Reading side-chain swaps in a nanobody against a PadR regulator

The surface this nanobody covers combines helices bearing tyrosines, a proline and acidic side chains with strands and a loop that present basic residues and another proline. It belongs to a PadR family transcriptional regulator from Clostridia, possibly one domain of the protein. All structures and binding effects described here are computed predictions, and none comes from a laboratory measurement.

Target sequence: MDHGSGHRHGDCKCAGAPMERFVQPCLLLLLHRQSTHGYDLIHSLEEFGFTDNEADPGTVYRNLRRMEEEGLVSSRWETGGGGPAKRLYRLTPEGEELLHAWAESVEHNKQRLENFLSRYRREFNTGG

Starting nanobody: EVQLVESGGGLVQAGGSLRLSCVASGIDFVNSALAWYRQPPGNERDWVATIKLSNIKYADSVKGRFTVSRDNAKNTLYLQMNSLEPEDTATYYCWDMDHEIWGQGTLVTVSS

Co-folded model of the target and the binder:
């Protein structure tokens, strides 16, 4: 209440949703490792620290659909021996190129954030 | 032909409980990845819960109040909703993630 330490301004969606933007490169990386189905991708996103709300099925399928429209992934219906078909997703060569560009961008941003934290720590003399 | 049919919706007072059912046909029910979503009036569909085999996940807004279960012999997915609040008022849908098929929905109205 008074000690409202937290969630007044920048922690709403107006500061962006950094993890949501990170869903795409993580999906590309997972598909580089193995072509697979949408549920498996949703489950595997836990490896990157997404909460269940950040990687809910709707969010993941919207990303997959967008990436397919852009030629970054492709899919086909696959029957597993007589049952109803499941959609198998795979990385395209253009998707792999984008994955490498993402890795460079992420490294650059990591260095910028560390630079900020280094200056912050010096300014406030925190041992952190 | 994949088909999902929800039922069990209705009017309930705040603090009450309801159990929704989703009967599935045309799928390998035991191995299917299934979800509950809800659409409050005038809003987009919100994720509620996901189930695949023994792996069950819930949206933060329903954790501790809603429980997903299923009966494989009846090809039926359940959503037990307890401690209902007016904000839970919505049309509830089940969704088959593998086939990308939605049910027709069942309306839940929580009155104060």

Numbering runs sequentially along each chain rather than by an antibody scheme. Initially, the binder's framework residues Tyr37 and Trp47 sit against the target around Asp56. Among the binder's three variable loops, CDR1 touches target Tyr39, CDR2 reaches Glu46 and Asp52, and CDR3 stretches from Pro57 and Tyr61 to Lys86 and Arg87. Each candidate is made from and compared with the template, the best design so far. All swaps are in the binder.

Q: What does I27V/N55G/Y58G do across CDR1 and CDR2?

A: Predicted binding is greatly reduced, and no reliable docking arrangement emerges. In the template, Ile27 grazes target Pro84, Asn55 hydrogen-bonds to target Tyr39, and Tyr58 makes no lasting contact. Two new glycines might loosen CDR2, but no swap can be blamed individually.

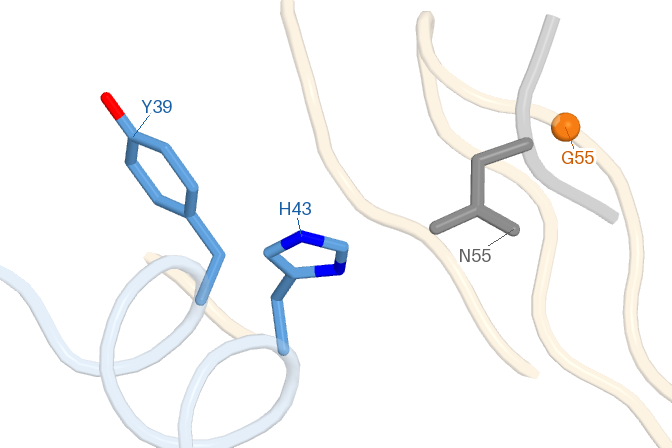
N55G beside target Tyr39 and His43, with the old side chain gray, the new one orange and target residues blue. These views use one predicted model apiece and draw its polar contacts as dashes; the text goes by what most predictions agree on, which may be fewer bonds.

Q: How does Y58F alone fare?

A: Predicted binding is essentially unchanged, so the template stays. Neither ring holds a contact with the target, which suggests this CDR2 hydroxyl contributes little.

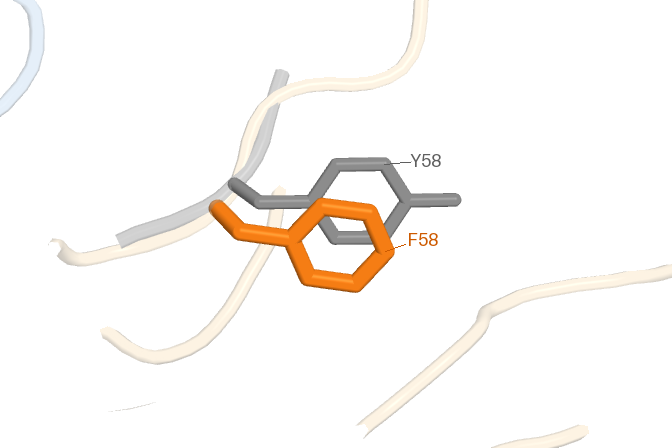
Y58F, with no target residue near enough to draw.

Q: What about A33V in CDR1?

A: It ranks about level and is not kept. Valine rests on target Tyr39 as alanine does. Binder Thr50 gains contact with target Pro57, while Met97 loses its Pro57 contact and backbone hydrogen bond to Tyr61, and His99 leaves Pro84. These changes may offset each other.

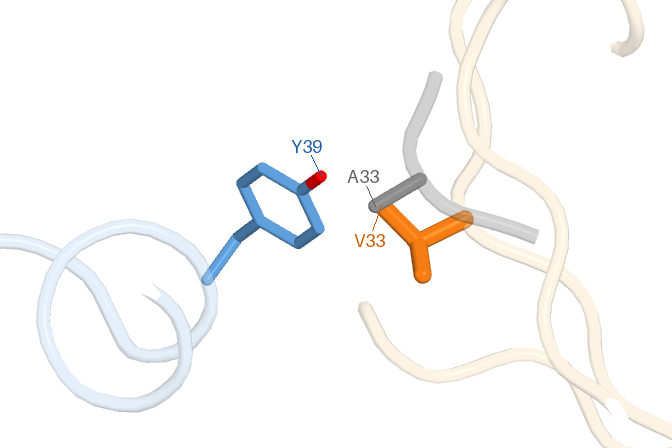
A33V beside target Tyr39.

Q: What follows from H99T in CDR3?

A: Predicted binding is improved, and this candidate becomes the template. Histidine lies against the target loop at Pro84 and Ala85. Threonine keeps only Pro84, but binder Glu100 now meets target Trp77. The smaller side chain may let its neighbor settle against the strand.

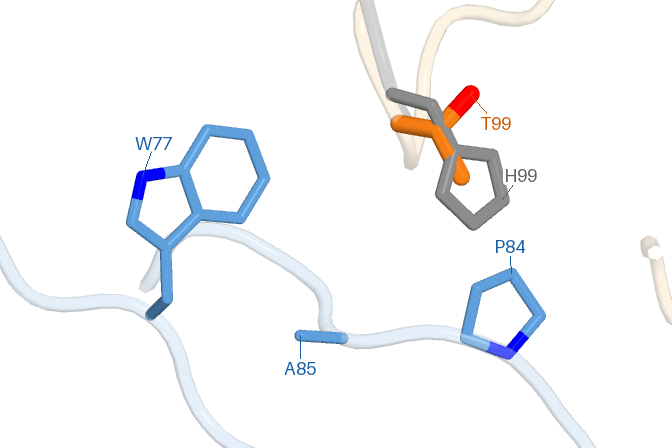
H99T with target Trp77, Pro84 and Ala85.

Q: What happens with D98Q, one position earlier?

A: The swap is predicted to impair binding severely. Asp98 forms a salt bridge with target Lys86. Neutral glutamine still touches the lysine but cannot pair charges with it, and binder Glu100 loses Trp77. The negative charge probably matters here.

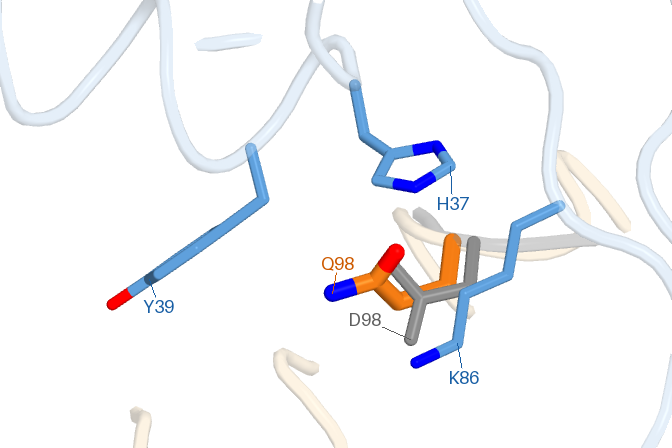
D98Q with target His37, Tyr39 and Lys86.

Q: How does N31G/I56T/T99A, with a swap in each CDR, compare?

A: It ranks far worse, with no dependable placement on the target. Asn31 and Ile56 have no persistent contacts in the template, whereas Thr99 rests on target Pro84. Losing that support or disturbing the loops could be responsible.

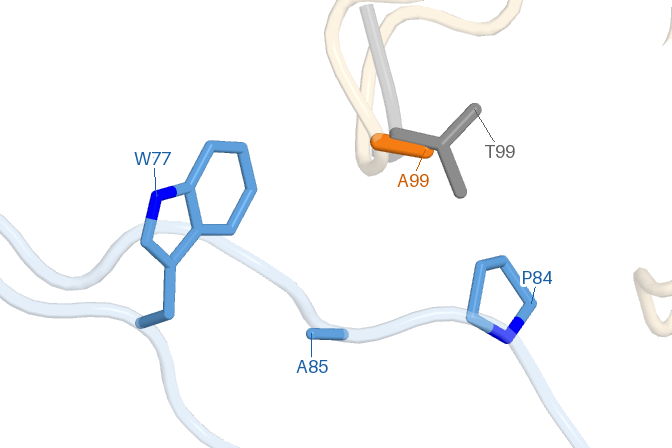
T99A with target Trp77, Pro84 and Ala85.

Q: What is the effect of G26Y in CDR1?

A: Predicted binding is reduced. Glycine only brushes target Pro84, while tyrosine settles against it. Aromatic rings often suit proline, so the contacts do not explain the decline.

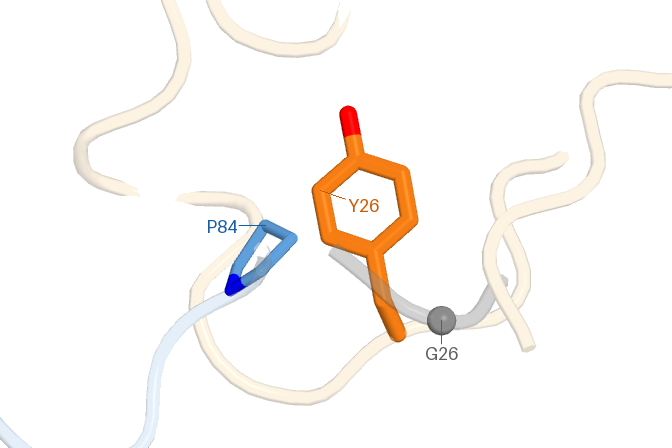
G26Y beside target Pro84.

Q: Where does G26V/N55D/D98N land?

A: It ranks far worse. Val26 finds no stable contact, and Asp55 preserves the hydrogen bond to target Tyr39. Asn98 loses the salt bridge and merely skims Lys86 and its surroundings. Binder Val2 and Thr99 also leave Pro84, and Glu100 leaves Trp77. Charge loss fits the D98Q result, although this combination does not isolate it.

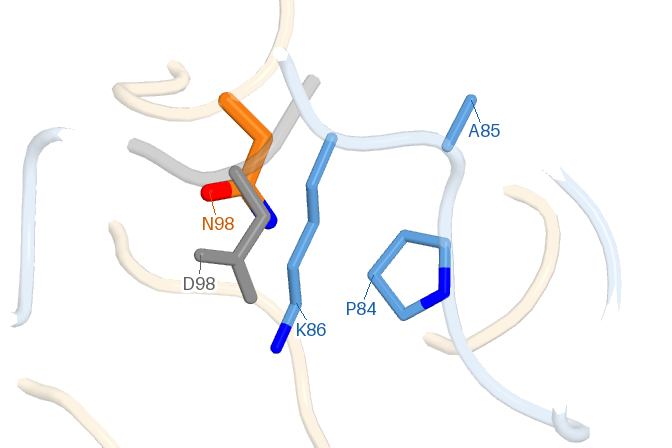
D98N with target Pro84, Ala85 and Lys86.

Q: What does M97L do in CDR3?

A: It is predicted to improve binding and joins H99T in the template. Like methionine, leucine lies against target Tyr39 and Pro57 and keeps the backbone hydrogen bond to Tyr61. Binder Trp95 additionally reaches target Gly58. A branched, less flexible hydrophobic side chain may fit these helices more snugly.

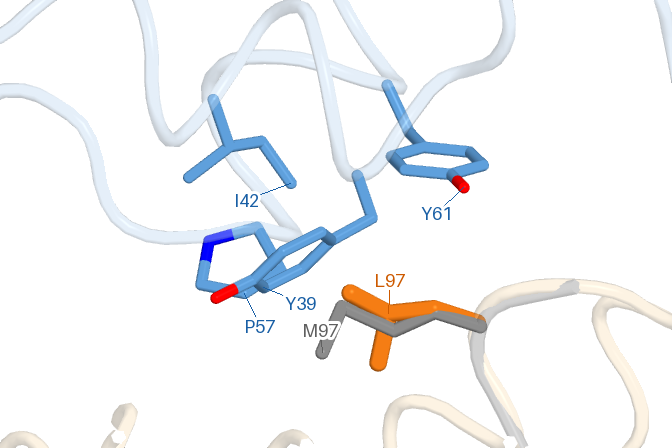
M97L among target Tyr39, Ile42, Pro57 and Tyr61.

Q: How does N31E/L97M/T99A fare?

A: Predicted binding is greatly reduced. Glu31, like asparagine, has no lasting contact. Met97 keeps leucine's partners, but Ala99 gives up Pro84 and only grazes target Trp77 and Ala85. Binder Trp95 loses Gly58, and Val2 loses Pro84. Reversing M97L probably contributes, but the individual costs are unknown.

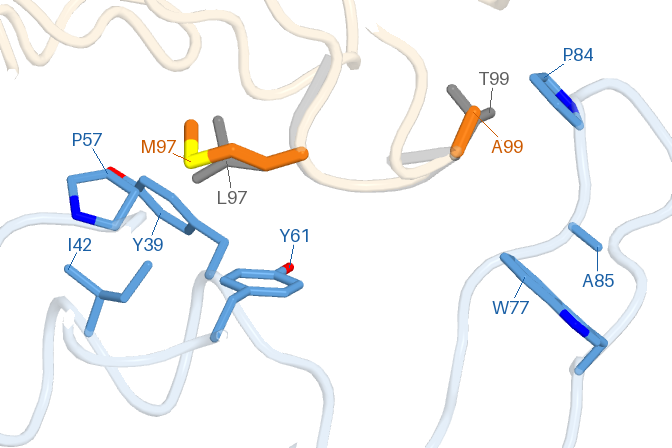
L97M and T99A with target Tyr39, Pro57, Tyr61, Trp77 and Pro84.

Q: What about L97F?

A: This candidate ranks far worse. Phenylalanine touches target Ile42 and Tyr61 as well as Tyr39 and Pro57, and binder Glu100 gains a salt bridge to Arg65. However, the backbone hydrogen bond to Tyr61 disappears, as do binder Tyr37's hydrogen bond to Asp56 and Trp47's contact with Asn53. The bulky ring may push the binder out of position.

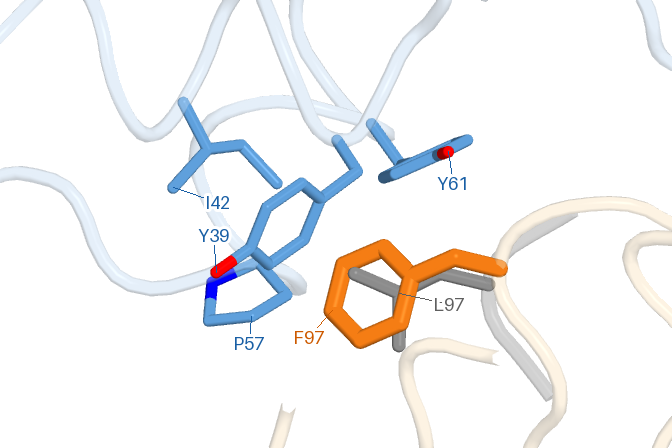
L97F among target Tyr39, Ile42, Pro57 and Tyr61.

Q: What does T99N change?

A: Predicted binding is reduced. Threonine rests on target Pro84, whereas asparagine only brushes it, Trp77 and Ala85. Binder Leu97 also loses Tyr39. Threonine's compact, methyl-bearing shape may suit this loop better than either an amide or the original histidine ring.

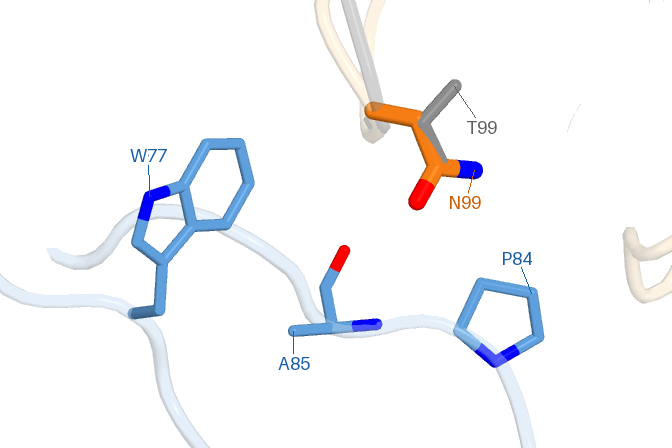
T99N with target Trp77, Pro84 and Ala85.

Q: How does G26D/V30P/A33P in CDR1 compare?

A: It ranks better, and all three swaps enter the template. Their contacts hardly change: Asp26 grazes target Pro84, Pro30 has no steady partner, and Pro33 rests on Tyr39. Binder Lys52 is no longer close to the like-charged target Lys86, while Leu97 loses Tyr39. Loop stiffening or reduced repulsion could help, but no single swap can be credited.

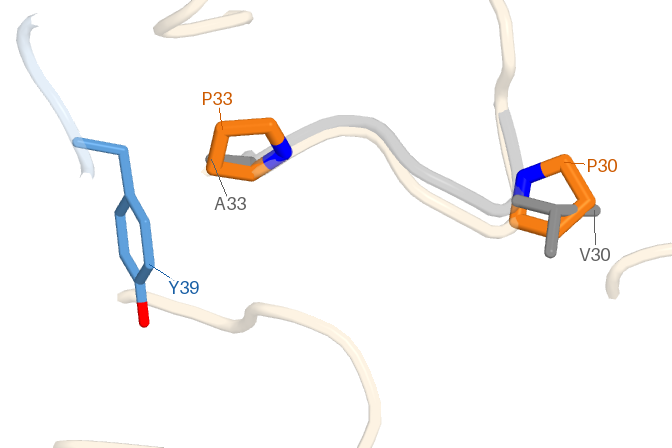
A33P and V30P, shown with target Tyr39.

Q: What is the effect of T50A in CDR2?

A: It is predicted to impair binding severely. Thr50 sits against target Pro57, which alanine scarcely reaches. Binder Leu97 regains Tyr39, yet that apparently cannot compensate for a gap beside the proline.

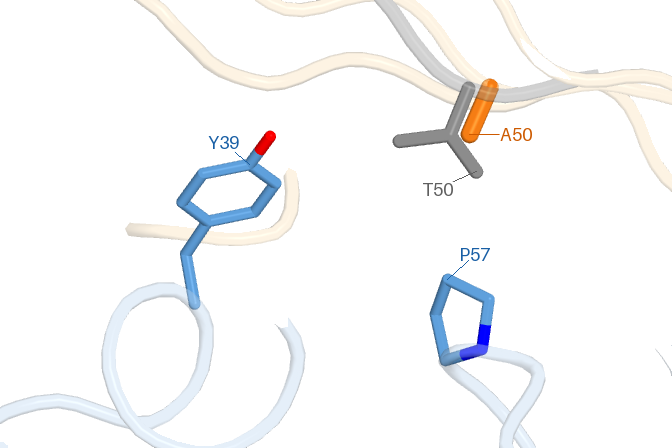
T50A with target Tyr39 and Pro57.

Q: What happens with L97V?

A: Predicted binding is reduced. Valine keeps target Pro57 and the backbone hydrogen bond to Tyr61, and adds packing against Tyr39 and Tyr61, but binder Trp95 loses Gly58. Together with methionine and phenylalanine, this suggests that shape matters more here than the range of residues touched.

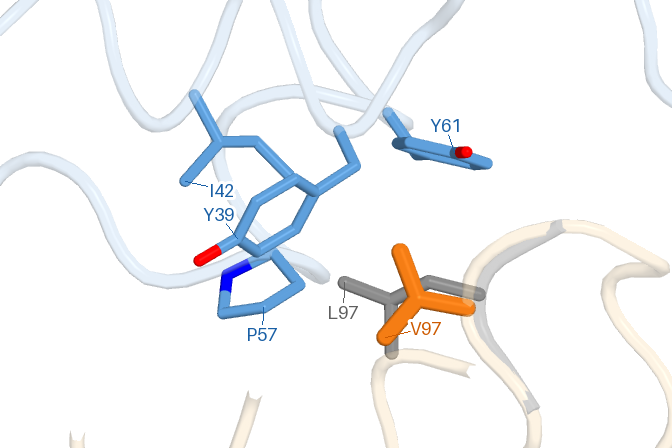
L97V among target Tyr39, Ile42, Pro57 and Tyr61.

Q: And N55S in CDR2?

A: Predicted binding is about the same, so the template stands. In this template Asn55 only skims target Tyr39 and His43, and serine skims Tyr39, so there seems little to lose.

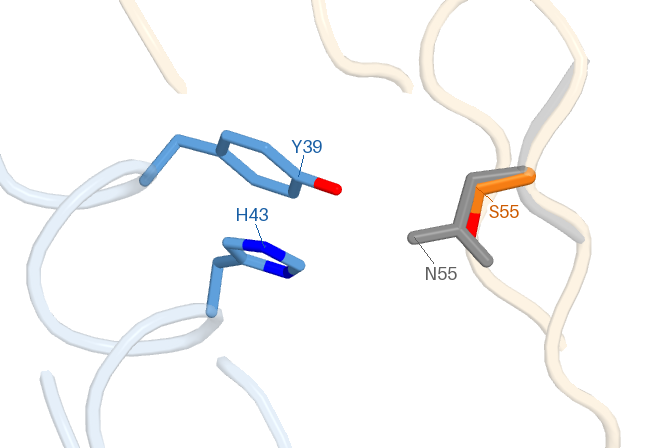
N55S beside target Tyr39 and His43.

The best design overall carries G26D/V30P/A33P/M97L/H99T. It ranks far better than the start, and its interface is predicted with confidence.

Final nanobody: EVQLVESGGGLVQAGGSLRLSCVASDIDFPNSPLAWYRQPPGNERDWVATIKLSNIKYADSVKGRFTVSRDNAKNTLYLQMNSLEPEDTATYYCWDLDTEIWGQGTLVTVSS

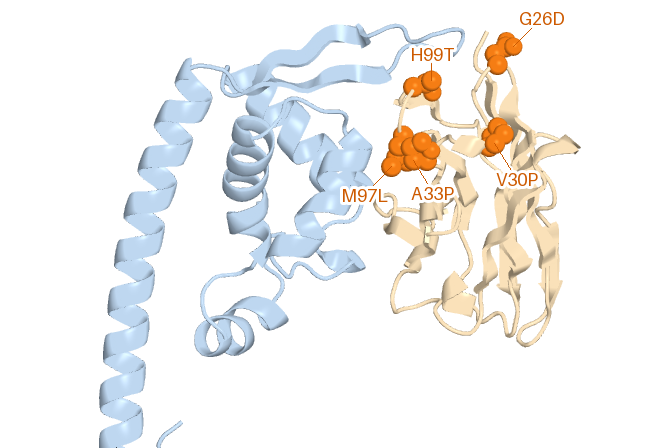
The final complex, with the target pale blue, the binder pale orange and side chains that differ from the start as orange spheres.

The predictions favor close, moderately sized packing around target Pro57: leucine at binder position 97, with its backbone bonded to Tyr61, and threonine at 50. At the target's Pro84 loop they favor threonine at 99 and aspartate at 98 beside Lys86, although the final model shows that pair packing without a clear salt bridge. The CDR1 set of Asp26, Pro30 and Pro33 is favored as a group.

Other supports in the final model are never swapped, so their necessity is untested. These include binder Trp47 and Trp95 on Pro57, Tyr37 hydrogen-bonding to Asp56 and the Gly58 backbone, Lys57 pairing with Glu46 and Asp52, and Glu100 pairing with Arg87.

Serine at binder position 55 and phenylalanine at 58 appear tolerated. The predictions argue against neutralizing 98, placing phenylalanine or valine at 97, shrinking 50 to alanine, or putting asparagine at 99 or tyrosine at 26.